# Substitutions in a minibinder against a BetR domain-containing protein

The starting design is an 87-residue minibinder that sits against a mostly helical patch of its target, a BetR domain-containing protein from Streptomycetaceae. Nothing here is measured: all structures and effects on binding are a model's predictions.

Target sequence: MTDRDDSVEVRLRGVIKEVLSLTCETHTDLGRALGMPGRLVARRQAGTTQWSVPELGQLAGHWNIPPWCLLSDLPDVLLALPEKRVAELRGAKGHQPVHFKPPTPVAA

Starting design: SAEEIIEEMRKELQIFLGDFLSEEEISKLLEDAIKAMVEEGEEEAFYNYLKKELEGKVPPELLSALKVIVVLSGGQIEEVFKILKAQ

Structure prediction before any mutation:
């Protein structure tokens, strides 16, 4: 067992995972917001590549939280996360081609 | 080059400090932190300068995260130090 220097990056990936669970965003959904394919989001969450500081800024803006909150303990991040923003991301935008289930990919 | 790396560092600091300091203040902060690092011959002087100058100007949570932010950018500081030290 290796004792990685994993506090920062592991915590960050955990925070992102938990926020995605709350917003019901897939890696594809998040990738669209960040301007990258969902597989590149998946690589960062798997630890194969690192999240960069500019990408943290994009994540924070996407979720309407201060960037340093992403580096905080998970409970503090969850308290900072606006309920309105979560509701927006869980629901579709006001315009949809056909009203259907949110982007949770379970049925697709 | 050192200039390109320093500009990248400035942009990254802007992401976290932009709500508290102007672009000019961030540029000066970075220049002075690098100067402190070079003058003292230690990378730690960079972090010490930032913490000293930002105390009372940013939320305490940000100060606590400052070392983490710099760790995420850590190769940049080491690269700049190596380049400037070699001159």
């Amino acid at each position: 067992m290796t004792d990685r220097d994993d506090s920062v990056e592991v915590r960050l990936r955990g925070v992102i995972k938990e926020v995605l669970s709350l917003t019901c965003e897939t890696h594809t959904d998040l990738g669209r917001a960040l301007g990258m394919p969902g597989r590149l989001v998946a690589r960062r969450q798997a630890g194969t590549t690192q999240w960069s500081v500019p990408e943290l800024g994009q994540l924070a803006g996407h979720w309407n939280i201060p960037p340093w909150c992403l580096l905080s303990d998970l409970p503090d991040v969850l308290l900072a996360l606006p309920e309105k923003r979560v509701a927006e991301l869980r629901g579709a935008k006001g315009h949809q081609p056909v009203h259907f289930k949110p982007p949770t990919p379970v049925a697709a | 080059s050192a200039e390109e790396i320093i500009e990248e560092m400035r942009k990254e600091l802007q992401i976290f400090l932009g709500d508290f300091l102007s672009e000019e203040e961030i540029s000066k902060l970075l220049e002075d932190a690098i100067k402190a690092m070079v003058e003292e011959g230690e990378e730690e002087a960079f972090y010490n300068y930032l913490k000293k100058e930002l105390e009372g100007k940013v939320p305490p949570e940000l100060l606590s995260a400052l070392k983490v932010i710099v760790v995420l950018s850590g190769g940049q500081i080491e690269e700049v130090f190596k380049i400037l030290k070699a001159q």

From the binder's first helix, E12, I15 and F16 lie against target V53. I15 also meets target P67, while F16 reaches target P67, W68 and L71. Loop residues F20 and P59 join L62, on the fourth helix, around target W68. Further along that helix, A65 touches target L71, and V68 touches target V8 and L71.

Each design alters the parent sequence, meaning the best binder so far. Residues are the binder's unless marked as the target's.

## L to M at position 62, S to M at position 73

L62 rests on target W68, and S73 grazes target V53. How does this design fare against the parent sequence?

Result: It is predicted to fare far better and becomes the parent sequence. M62 stays on target W68, M73 makes no lasting contact, and L72 now meets target L71. Flexible methionine may fit the tryptophan ring better, but either substitution could be responsible.

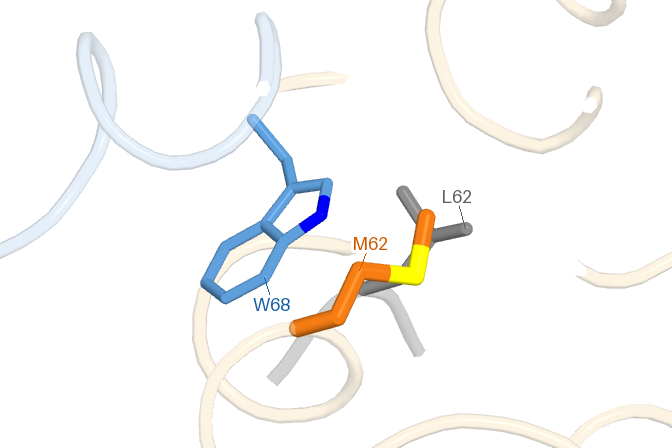
L to M at position 62 beside target W68, with the old side chain gray, the new one orange and the target blue. Only one of the repeated predictions is pictured each time, with dashes for its possible hydrogen bonds; the discussion ignores those that don't recur across predictions.

## M to Y at position 62, Q to E at position 76

M62 touches target W68, while Q76, on the fourth helix, has no stable contact. What is the impact on binding strength?

Result: Predicted strength falls sharply. Y62 hydrogen-bonds to target W68, but the binder shifts: I15 leaves target V53, and L72 trades target L71 for target Q50. The rigid ring may be hard to accommodate.

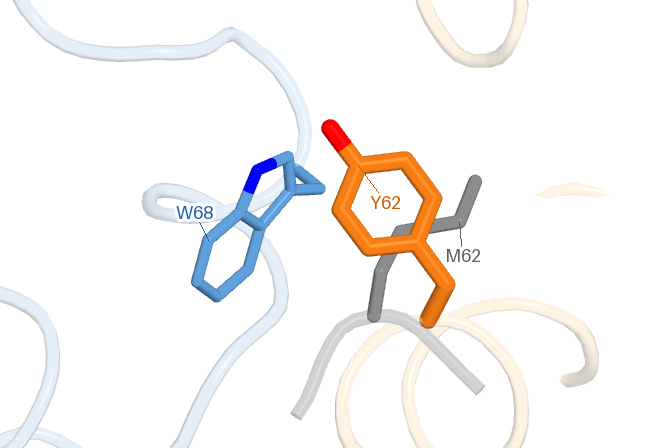
M to Y at position 62, with target W68.

## E to V at position 12, M to Y at position 62

E12 lies against target V53, and M62 against target W68. Does this design hold on as well as the parent sequence?

Result: No, its modelled hold is far weaker, and it cannot be placed reliably. Tyrosine is again a suspect, though valine may contribute.

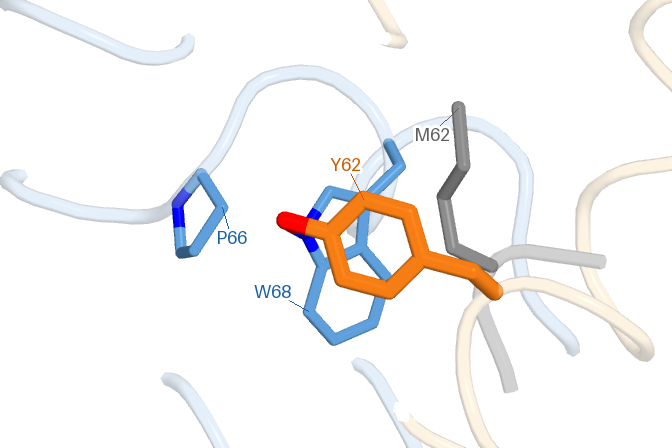
M to Y at position 62, with target P66 and W68.

## E to N at position 12, E to S at 61, M to Y at 62, L to F at 72

E12 meets target V53, E61 and M62 meet target W68, and L72 meets target L71. What is the expected outcome?

Result: Probably diminished binding. N12 and Y62 keep their partners, but S61 only brushes target W68 and D76. F72 reaches target L12, V53 and L56, with a backbone hydrogen bond to target R4. These additions apparently do not offset the other changes.

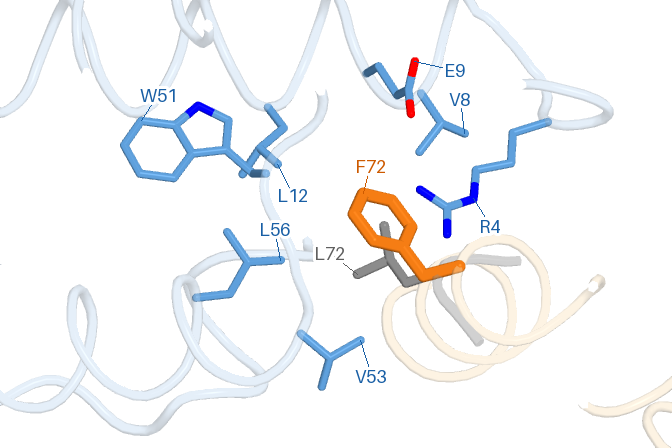
L to F at position 72, with target R4, L12, V53 and L56.

## I to E at position 15, I to T at position 69

I15 covers target V53, P54 and P67, and I69, on the fourth helix, touches target L71. Gain, loss or no change?

Result: A large predicted loss, with no dependable placement. Both substitutions put polar groups against nonpolar surface, which is probably costly.

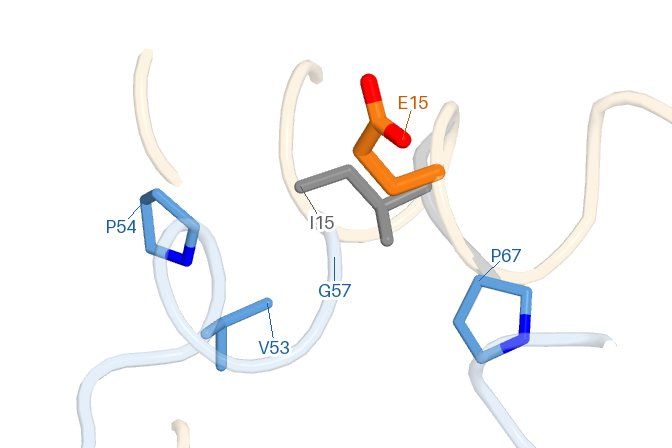
I to E at position 15, overlaid on the parent's pose, with target V53, P54 and P67.

## E to N at position 12, I to E at position 15

Both old residues touch target V53, and I15 also meets target P54 and P67. How does this design compare with the parent sequence?

Result: It is predicted to fare far worse. The binder shifts, leaving N12 on target V53 but E15 against target G57, and L72 loses target L71. A carboxylate likely suits the valine and proline patch poorly.

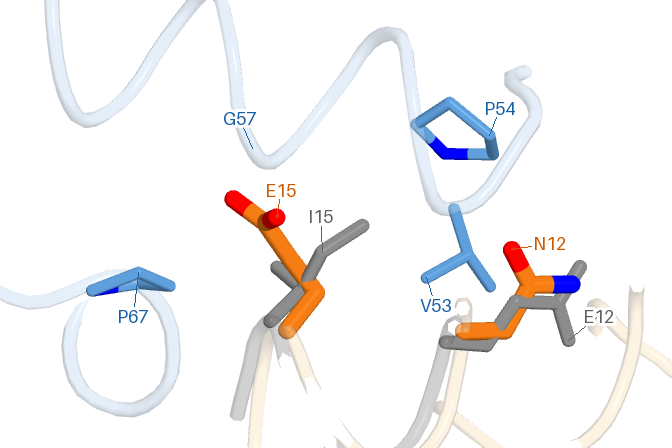
I to E at position 15 and E to N at 12, with target V53, G57 and P67.

## I to V at position 15, E to V at 61, M to Q at 62, I to T at 69

I15 sits on target V53, P54 and P67, E61 and M62 on target W68, and I69 on target L71. What happens to binding strength?

Result: Computed strength drops steeply, and no clear binding position emerges. Smaller or more polar side chains may weaken several nonpolar contacts together.

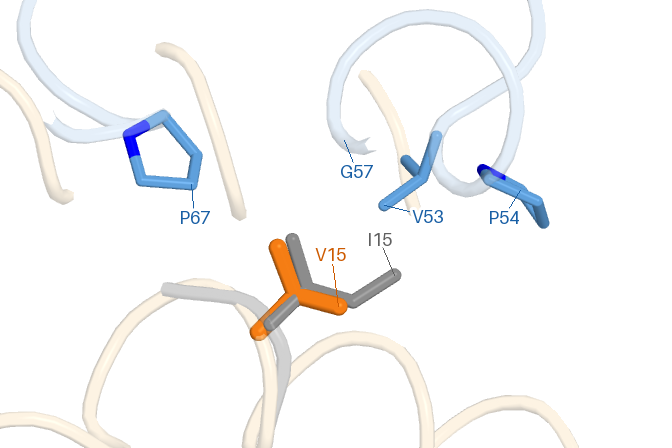
I to V at position 15, overlaid on the parent's pose, with target V53, P54 and P67.

## I to V at position 15, V to I at position 58

I15 touches target V53, P54 and P67, while loop residue V58 has no regular partner. Does the binder hold on as well as before?

Result: No, it is predicted to hold less well. V15 loses target P54, although V71 gains target D5 and L72 gains target V53. The cost could come from the shorter valine or from extra bulk in the loop.

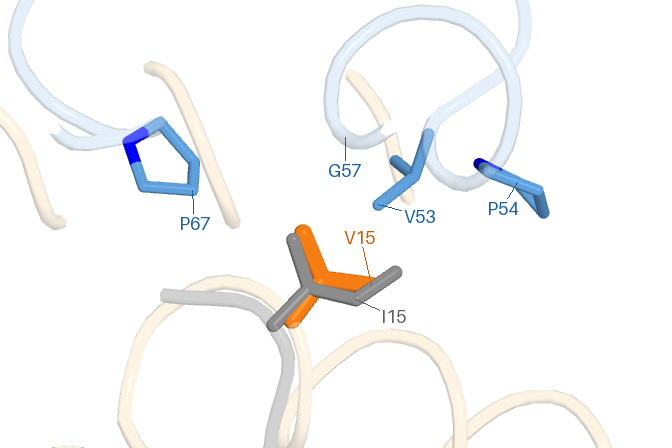
I to V at position 15, with target V53, P54 and P67.

## K to E at position 11, P to R at 59, E to L at 61, L to N at 72

In the parent sequence, first-helix K11 and loop P59 lack stable contacts. E61 meets target W68, and L72 meets target L71. What outcome is expected?

Result: Probably much weaker binding, with no reliable placement. Losing a nonpolar contact at 72 or a loop-stiffening proline could explain it.

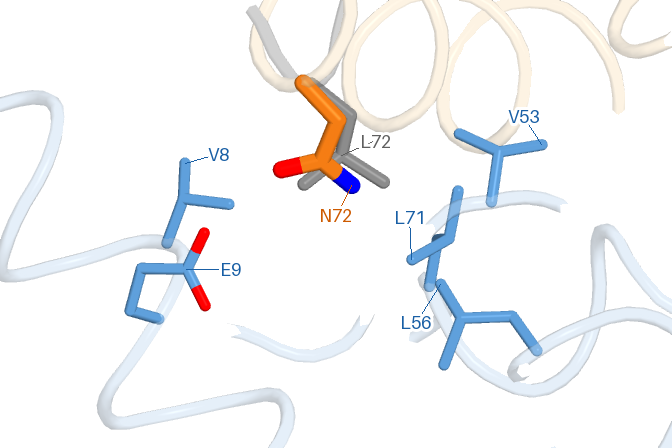
L to N at position 72, overlaid on the parent's pose, with target V8, V53 and L71.

## I to F at position 15, K to R at position 67

I15 lies on target V53, P54 and P67, while fourth-helix K67 makes no lasting contact. Is this a gain, a loss or neither?

Result: A large computed loss, with the binder's position uncertain. Arginine preserves the charge, so crowding by phenylalanine seems the likelier cause.

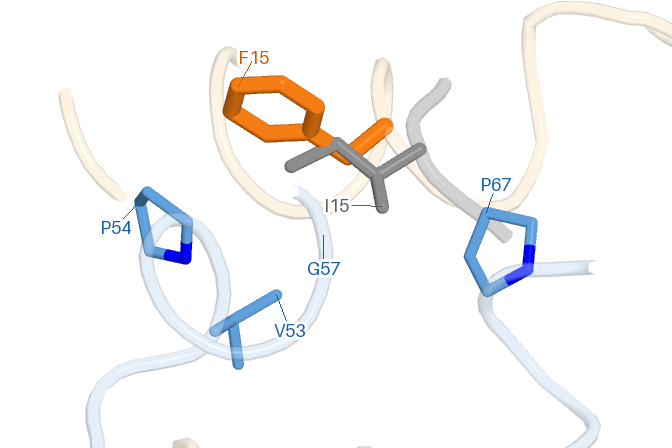
I to F at position 15, with target V53, P54 and P67.

## V to S at position 68, V to I at position 71

Both fourth-helix valines touch target V8, and V68 also meets target L71. How does this design fare?

Result: It fares far better in the model and becomes the parent sequence. S68 keeps the same partners, and I71 reaches target D5 as well as V8. Longer isoleucine may fill space while smaller serine eases the fit, though neither is tested alone.

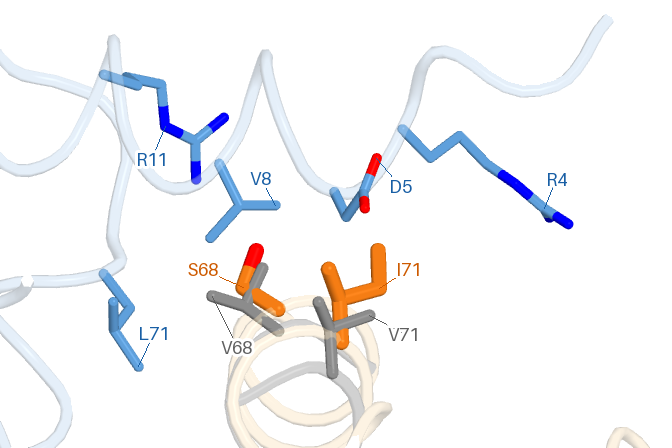
V to S at position 68 and V to I at 71, with target D5, V8 and L71.

## E to D at position 12, Q to R at position 87

E12 touches target V53, and terminal Q87 has no stable contact. How is binding strength affected?

Result: Predicted strength is about the same, and the parent sequence stays. D12 retains the charge and the contact with target V53, while R87 remains unengaged, which probably explains the similarity.

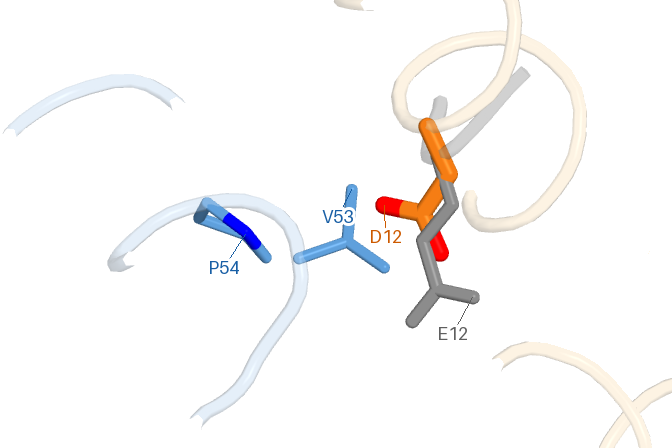
E to D at position 12, with target V53 and P54.

## E to Y at position 61, A to L at 65, K to E at 67, L to Y at 72

E61 meets target W68, A65 grazes target W68, L71 and S72, and L72 touches target V8 and L71. K67 has no regular partner. Does this design hold on as well?

Result: No, it is predicted to hold far less well and finds no dependable position. The larger side chains may overcrowd this helix face.

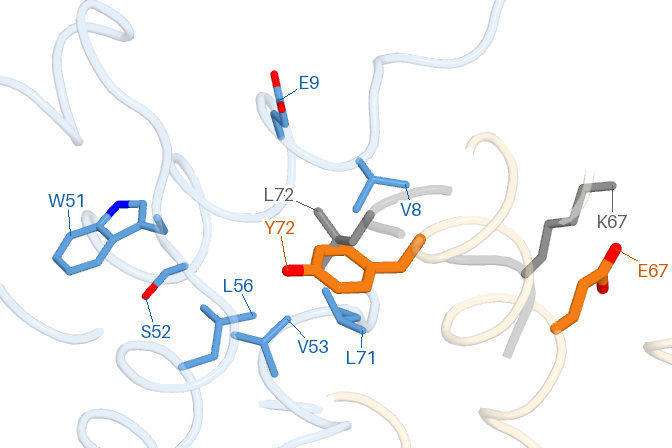
L to Y at position 72 and K to E at 67, with target V8, V53 and L71.

## E to V at position 12, I to L at position 69

E12 rests on target V53, and I69 on target L71. What is the expected effect?

Result: Probably greatly diminished binding. Both new residues keep the old partners, so the contacts do not explain the drop.

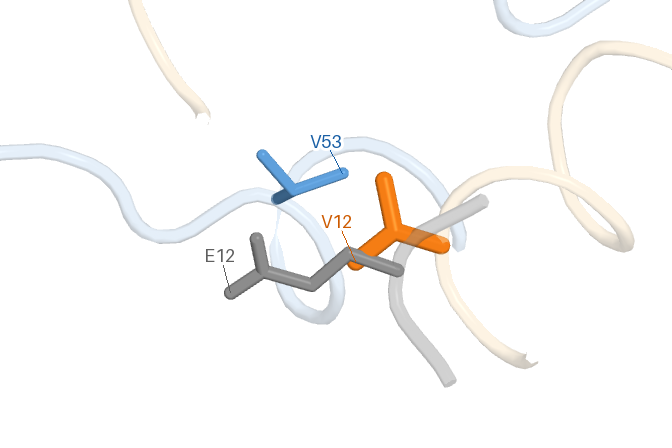
E to V at position 12, with target V53.

## E to D at position 12, I to V at 15, M to L at 62, A to K at 65

E12 touches target V53, I15 covers target V53, P54 and P67, and M62 meets target W68. A65 only skims target W68, L71 and S72. Gain, loss or no change?

Result: A predicted gain, making this the parent sequence. K65 lies against the residues alanine skimmed, and D12 and L62 keep their partners. V15 loses target P54, and E61 loses target W68. Lysine's long hydrocarbon stem may outweigh those losses, but its effect is not isolated.

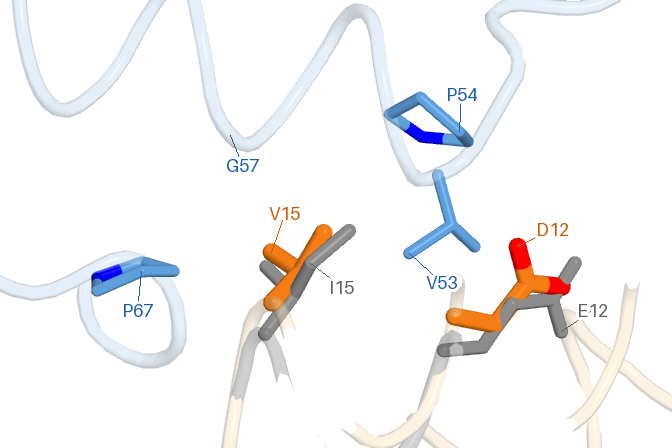
I to V at position 15 and E to D at 12, with target V53, P54 and P67.

## F to A at position 16, F to Y at 20, L to Y at 62, K to F at 65

All the old residues touch target W68. F16 also spans target V53, P67 and L71, and K65 reaches target L71 and S72. How does this design compare?

Result: It is predicted to fare far worse. The binder shifts, and A16 and Y20 lack lasting contacts. Y62 stays on target W68, and F65 meets target P67, W68 and L71. Removing the central F16 ring plausibly hollows out the interface.

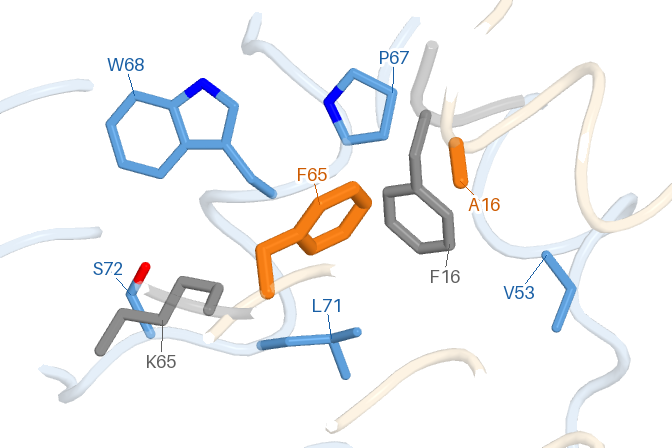
K to F at position 65 and F to A at 16, with target V53, P67, W68 and L71.

## The final design and what this target wants

The best design carries D12, V15, K65, S68, I71 and M73, with position 62 back to leucine. It is predicted to bind far better than the start, through a confidently modelled interface.

Final design: SAEEIIEEMRKDLQVFLGDFLSEEEISKLLEDAIKAMVEEGEEEAFYNYLKKELEGKVPPELLSKLKSIVILMGGQIEEVFKILKAQ

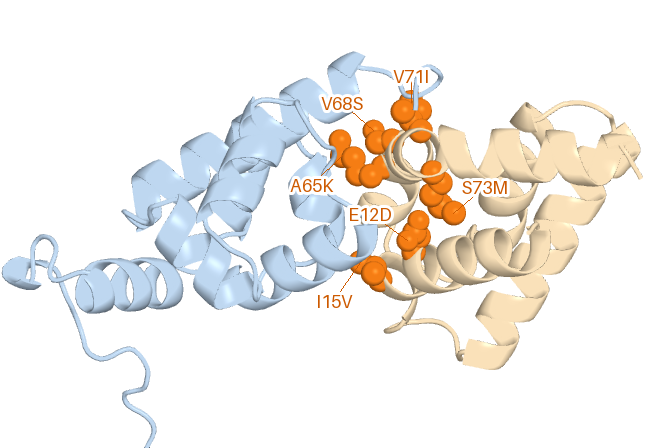
The final complex, with the target pale blue, the binder pale orange and side chains that differ from the start as orange spheres.

The predictions favor a largely nonpolar face, with F16 spanning target V53, P67, W68 and L71. Around target W68, they favor F20, leucine or methionine at 62, and a long lysine at 65. Near target V53, they favor glutamate or aspartate at 12 and isoleucine or, in some combinations, valine at 15. Near target V8, they favor a small serine at 68 beside aliphatic I71 and L72.

They disfavor designs with tyrosine at 62, glutamate or phenylalanine at 15, valine or asparagine at 12, or replacements for F16, I69 or L72. Because every design combines substitutions, these preferences for individual positions remain inferences.